# Mutating a minibinder against a bacterial Post-SET domain-containing protein

Target sequence: MVVKGGHIFDKETRDRNFQILGPAEIQIADDLFLGPSSVEEREASMMYLNHSCDPNVGVRGQILFVTMRDVRQSEELTVDYAMMDNEDYEMTCHCGAKACRGVVTGFDWRMPELQRRYKGFFSSYLEDKIQRRG

Starting minibinder: GFMSRALNVNFEEVPELRDLAEETGFVEAIIYEDEGGYRAMVSSAEGRTVTVPAELTSLDPSPEELFEVIREAAREAAAQ

All structures here are models, and every binding outcome is a prediction drawn from them, not a measurement.

## S43Q and G47Q

Together, S43Q and G47Q are predicted to destabilize the complex severely. In the starting design, which is the first reference, binder Ser43 only grazes target Gln62 and Ser124, while binder Gly47 lies near the target helix bearing Ser124, Glu127 and Asp128. The variant cannot be placed reliably on the target. There may be too little room for glutamine, though either mutation could be responsible.

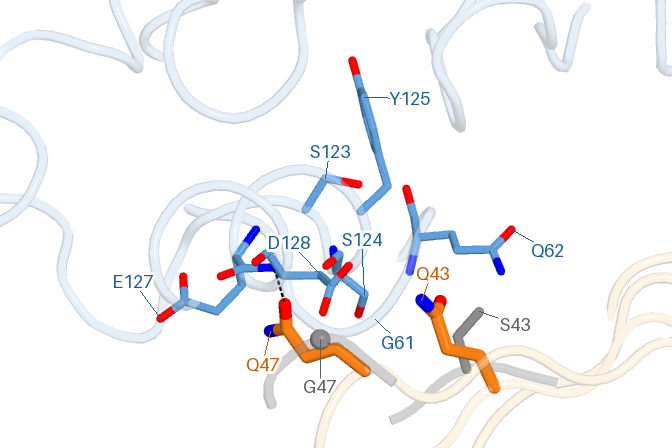
S43Q and G47Q near target Gln62, Ser124, Glu127 and Asp128, with old side chains in gray, new ones in orange and target residues in blue. Here and below, any dashes link polar atoms that lie close in one sampled model; the text counts only contacts that most of the models share.

## A6E

With A6E, predicted affinity is much lower. Binder Ala6 sits in a loop, hydrogen-bonding backbone to backbone with target Gly6 and resting against target Ile8. Glutamate leaves the binding mode uncertain, plausibly because a longer, charged side chain fits poorly where the chains run so close.

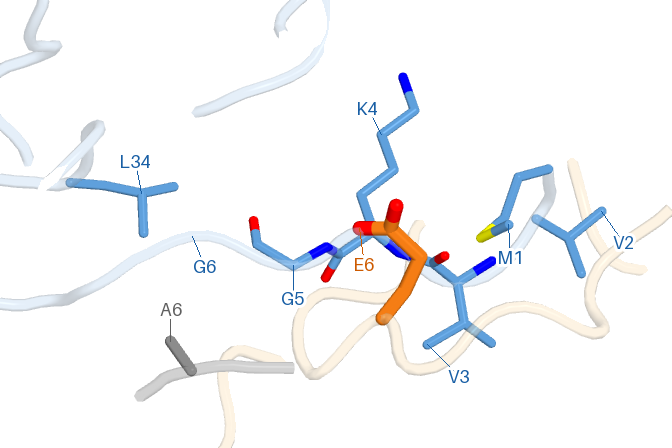
A6E laid onto the reference pose, near target Val3, Lys4, Gly5, Gly6 and Leu34.

## A45Y

A45Y is predicted to stabilize the complex substantially. Alanine in this binder loop hardly reaches the target, whereas tyrosine lies against target Arg60, Gly61 and Leu64. A broad ring can cover both the arginine's flank and the leucine, which likely explains the gain.

Elsewhere, binder Glu12 loses its salt bridge to target Arg60, binder Glu13 forms one with target Lys4, and binder Phe2 reaches target Leu32. This variant becomes the reference.

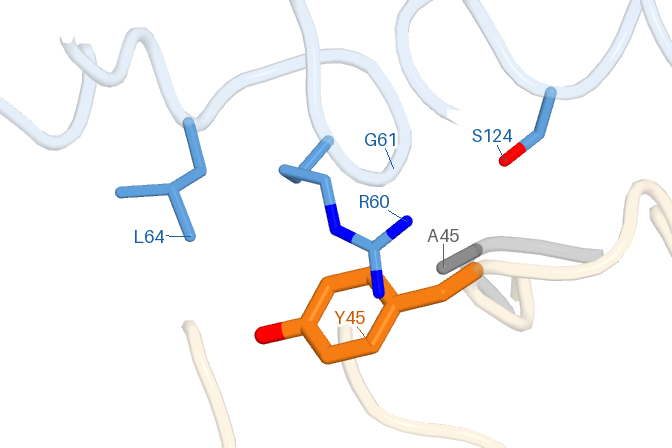
A45Y beside target Arg60, Gly61, Leu64 and Ser124.

## F2R

The modelled interface deteriorates sharply with F2R. Phe2, on the binder's first strand, nestles among target Ile8, Phe9, Asp10 and Leu32. Arginine keeps the backbone hydrogen bonds to target Asp10 and Thr13 but gives up the packing, and forms no salt bridge with Asp10. Backbone pairing apparently cannot make up for the missing hydrophobic ring.

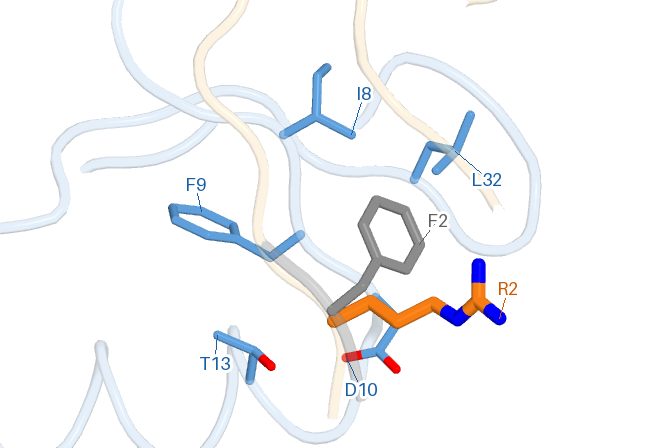
F2R among target Ile8, Phe9, Asp10, Thr13 and Leu32.

## E28R

Predicted affinity falls steeply with E28R. From the binder's third strand, Glu28 fits against the target's Gly61–Ile63 loop and hydrogen-bonds to the backbone of Gln62 and Ile63. The arginine variant has no dependable docked arrangement. A carboxylate can accept hydrogen bonds from backbone NH groups, which arginine's side chain cannot, and a positive charge may also be unwelcome near target Arg60.

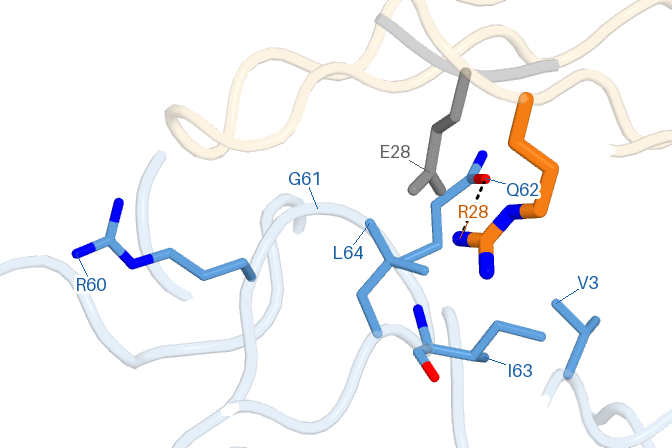
E28R at target Arg60, Gly61, Gln62, Ile63 and Leu64.

## M41D and Y45L

Combining M41D with Y45L is predicted to destabilize the complex greatly. Met41, on the binder's fourth strand, has only marginal contact with target Ile28, Ala29, Leu32 and Gln62, while binder Tyr45 covers target Arg60, Gly61 and Leu64. The model cannot settle on a placement for the variant. A charge in largely nonpolar surroundings and the loss of the ring are both plausible causes.

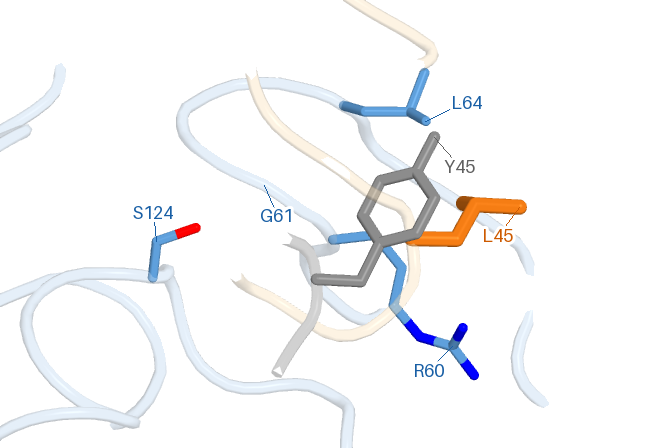
Y45L near target Arg60, Gly61, Leu64 and Ser124.

## E28A

E28A gives a much lower predicted affinity. Alanine cannot make the hydrogen bonds of binder Glu28 and keeps no consistent contact with the target. Binder Ile30 also comes away from target Ile8. Since no positive charge is added here, the result suggests that the glutamate's own interactions matter.

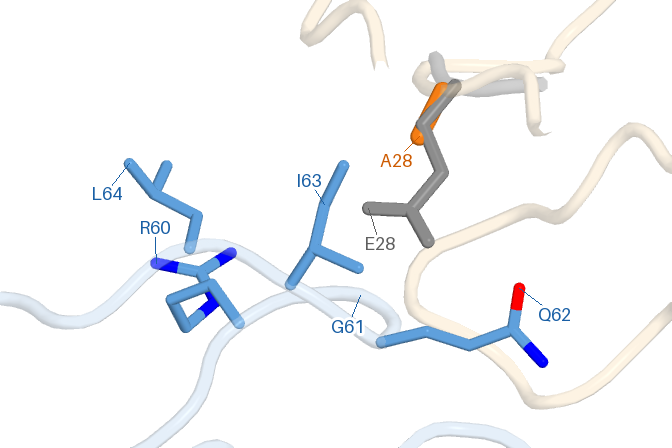
E28A next to target Arg60, Gly61, Gln62, Ile63 and Leu64.

## Y32F and Y45K

Under Y32F and Y45K, the modelled interface deteriorates markedly. On the binder's third strand, Phe32 touches target Ile8 just as tyrosine does. Binder Lys45, however, loses target Gly61 and Leu64 and brings a positive charge up against Arg60. The salt bridge from binder Glu13 to target Lys4 also disappears. Lysine is the likelier culprit, although neither mutation is tested alone.

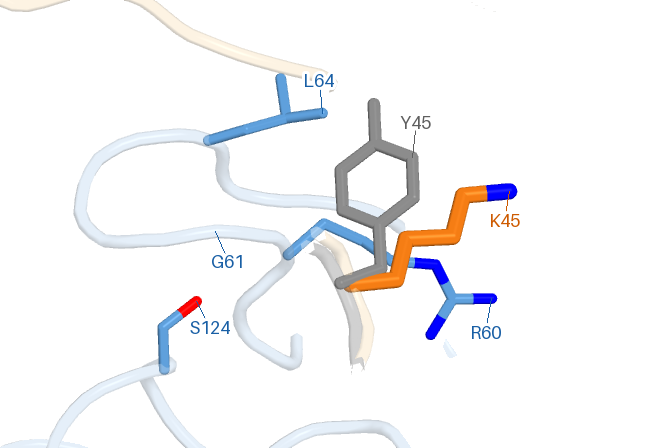
Y45K beside target Arg60, Gly61, Leu64 and Ser124.

## N8L and Y32W

Predicted affinity is higher with N8L and Y32W. In the reference, Asn8 on the binder's second strand hydrogen-bonds to the backbone of target Val3 and Gly5. Leucine instead settles against target Lys4, Leu34 and Ile63, with its own backbone bonded to that of Lys4. Binder Trp32 keeps the contact with target Ile8 and extends to Leu32.

Both mutations put more nonpolar surface against hydrophobic target residues, so either or both may help. The pair is carried into the new reference.

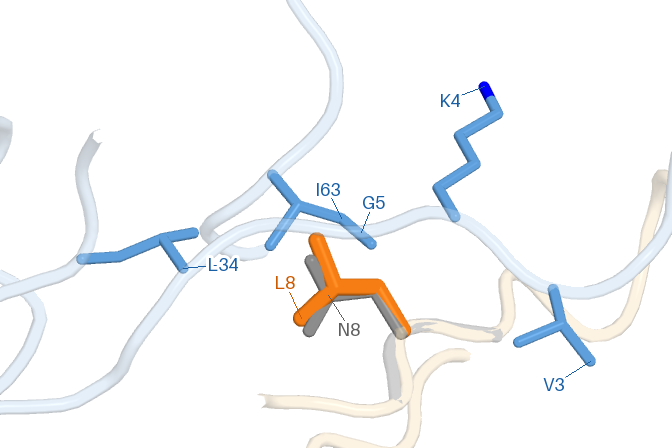
N8L among target Val3, Lys4, Gly5, Leu34 and Ile63.

## V9Y

The modelled interface improves with V9Y. On the binder's second strand, Val9 only brushes target Val2, Val3 and Ile63, and tyrosine merely skims Ile63, so direct contacts do not explain the result.

The effect may be indirect: binder Asn10 gains contact with target Val2, binder Ile30 with target Gln62, and binder Tyr45 with target Leu64, although binder Phe2 loses its backbone pairing with target Asp10. Tyr9 joins the reference.

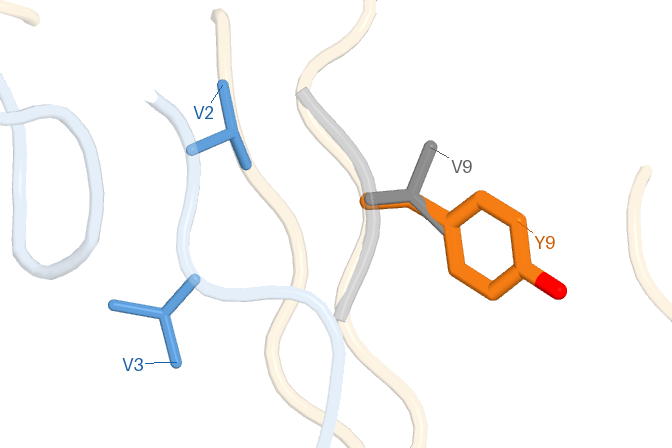
V9Y near target Val2 and Val3.

## A6L

A6L is predicted to destabilize the complex considerably. Leucine touches target Gly6, His7, Ile8 and Leu34, but the backbone hydrogen bond from binder Ala6 to target Gly6 is gone. Nearby, binder Leu8 loses its hold on target Lys4, Gly5 and Leu34. The larger side chain seems to displace its neighbour. Taken with A6E, this points to a limit on size at position 6, whether the residue is charged or nonpolar.

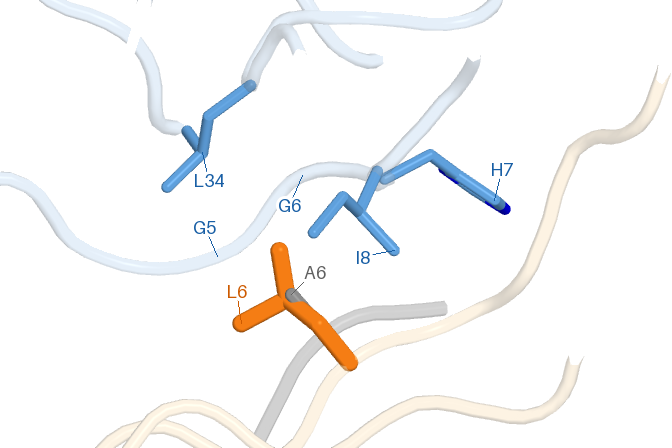
A6L against target Gly5, Gly6, His7, Ile8 and Leu34.

## E28R and Y45F

E28R paired with Y45F leaves predicted affinity far lower. Binder Glu28 and Tyr45 both engage the target's Arg60–Leu64 stretch in the reference, and the variant yields no trustworthy complex. E28R has a similar effect alone in an earlier reference, so this says little about whether Tyr45 needs its hydroxyl.

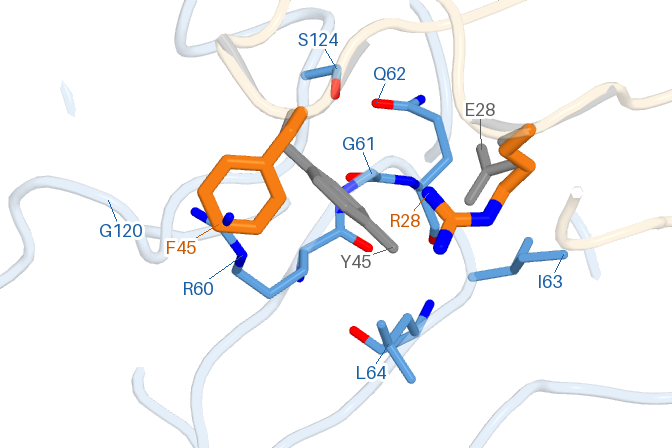
E28R and Y45F laid onto the reference pose, near target Arg60 through Leu64 and Ser124.

## F2W and S4D

With F2W and S4D on the binder's first strand, the modelled interface deteriorates. Trp2 meets the same target residues as phenylalanine (Ile8, Phe9, Asp10 and Leu32) and regains backbone pairing with Asp10. Binder Asp4 keeps serine's backbone hydrogen bonding with target Ile8. The contacts offer no clear explanation, and the cost cannot be assigned to the larger ring or the added charge.

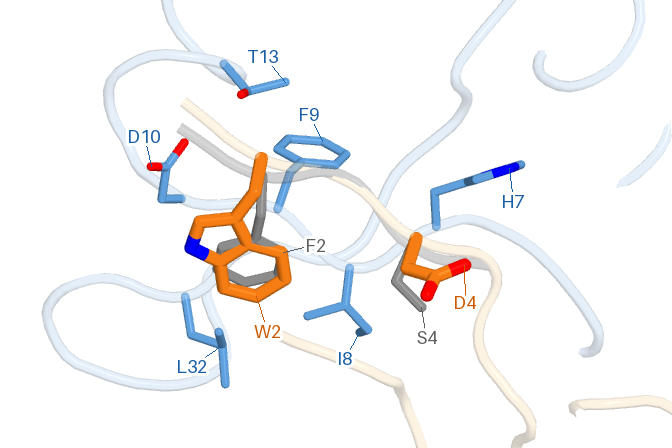
F2W and S4D along target His7, Ile8, Phe9, Asp10, Thr13 and Leu32.

## M3E and Y45A

M3E plus Y45A is predicted to destabilize the complex. Binder Met3 lies across target His7, Phe9, Thr13 and Ser37. Glutamate keeps His7 and Phe9 and hydrogen-bonds to Ser37, but loses Thr13. Binder Ala45 touches only target Arg60, leaving Gly61 and Leu64 uncovered.

Binder Gly47 and Thr49 pick up contacts with target Asp128 and Ser124, respectively, apparently without making up the difference. The loss fits the earlier benefit of Tyr45, but the share due to M3E is unknown.

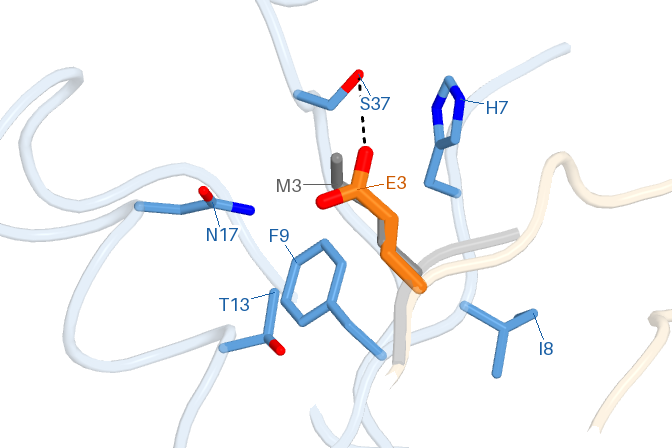
M3E near target His7, Phe9, Thr13 and Ser37.

## E28L

Predicted affinity is lower for E28L. Leucine at binder position 28 still rests on target Ile63 but cannot hydrogen-bond to the loop's backbone. Binder Ser43 gains a hydrogen bond to target Gln62, while binder Glu13 loses its salt bridge to target Lys4. Nonpolar bulk seems to replace only part of what glutamate provides.

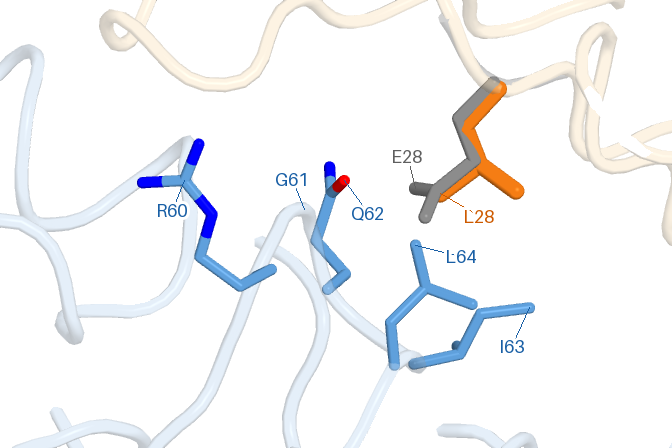
E28L beside target Gly61, Gln62 and Ile63.

## E28A with Leu8, Tyr9 and Trp32 present

On the current reference, E28A again makes the modelled interface deteriorate sharply. Alanine touches target Ile63 this time, but the hydrogen bonds are gone and binder Ile30 loses target Gln62. The penalty is larger than with leucine, perhaps because alanine sacrifices bulk as well as polar bonding.

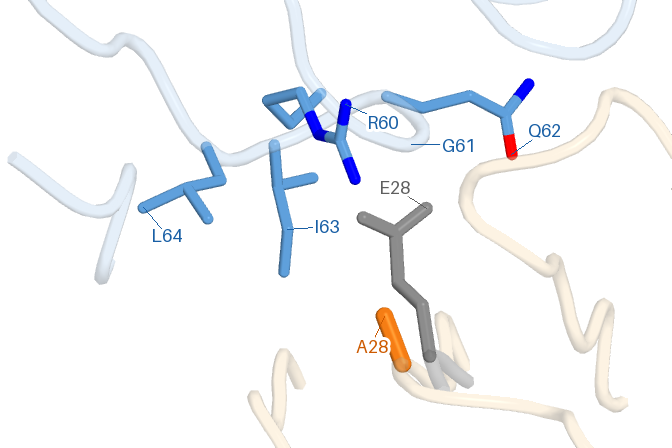
E28A in the later reference, beside target Gly61, Gln62 and Ile63.

## E28D

E28D leaves predicted affinity essentially unchanged. The binder's shorter aspartate still hydrogen-bonds to the backbone of target Gln62 and touches Ile63, though it loses the bond to Ile63 and the contact with Gly61. It is the only replacement tried here that keeps a carboxylate and the only one tolerated, which suggests that this group matters more than chain length. The reference keeps Glu28.

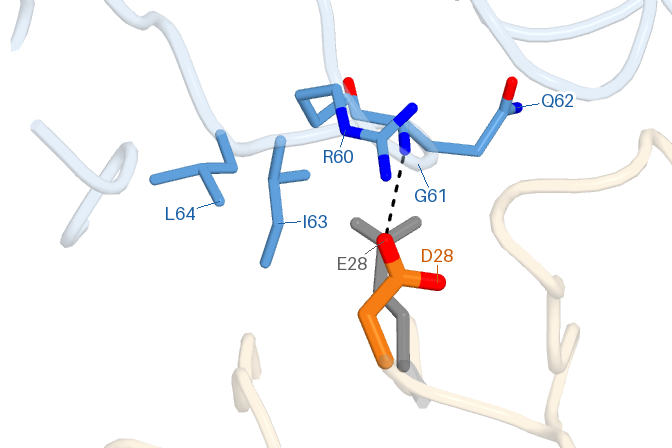
E28D beside target Gly61, Gln62 and Ile63.

## The resulting design

The best design overall carries N8L, V9Y, Y32W and A45Y. Its predicted affinity is much higher than that of the starting minibinder, and its interface is modelled with confidence.

Final sequence: GFMSRALLYNFEEVPELRDLAEETGFVEAIIWEDEGGYRAMVSSYEGRTVTVPAELTSLDPSPEELFEVIREAAREAAAQ

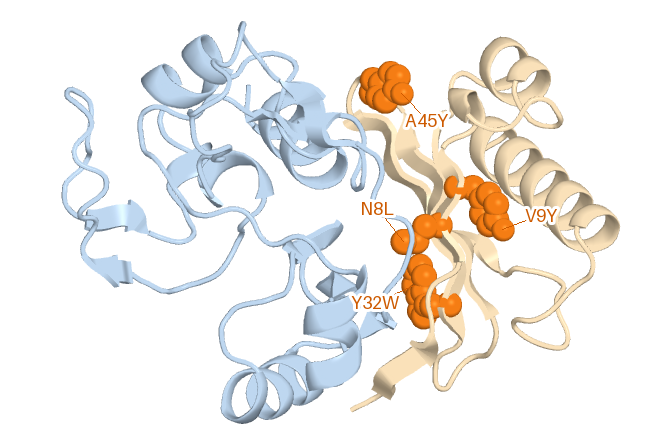
The final complex, with the target in pale blue, the binder in pale orange and the side chains that differ from the start as orange spheres.

## What this target wants from a binder

Along target Gly6–Asp10, the predictions favor a closely paired binder strand with nonpolar side chains. Phenylalanine suits binder position 2, next to target Ile8, Phe9 and Leu32, whereas arginine does not. Met3 covers target His7 and Phe9, though its contribution is not isolated. Position 6 does best as alanine, probably because a small residue preserves the backbone bond to target Gly6.

At target Arg60–Leu64, the predictions favor an acidic residue at binder position 28, either glutamate or aspartate, to hydrogen-bond with the loop's backbone. Alanine, leucine and arginine all lower predicted affinity there. Tyrosine at binder position 45, covering target Arg60, Gly61 and Leu64, gives the largest predicted gain.

Binder Leu8 and Trp32 are favored as a pair and, with Ile30, cover the hydrophobic surface formed by target Ile8, Leu32, Leu34 and Ile63. Binder Tyr9 is also favored, despite having almost no direct contact.

The predictions argue against bulk at binder position 6 and the loss of the carboxylate at 28. On weaker evidence from paired mutations, they also discourage lysine at 45, aspartate at 41, Trp2 with Asp4, and glutamines at 43 and 47.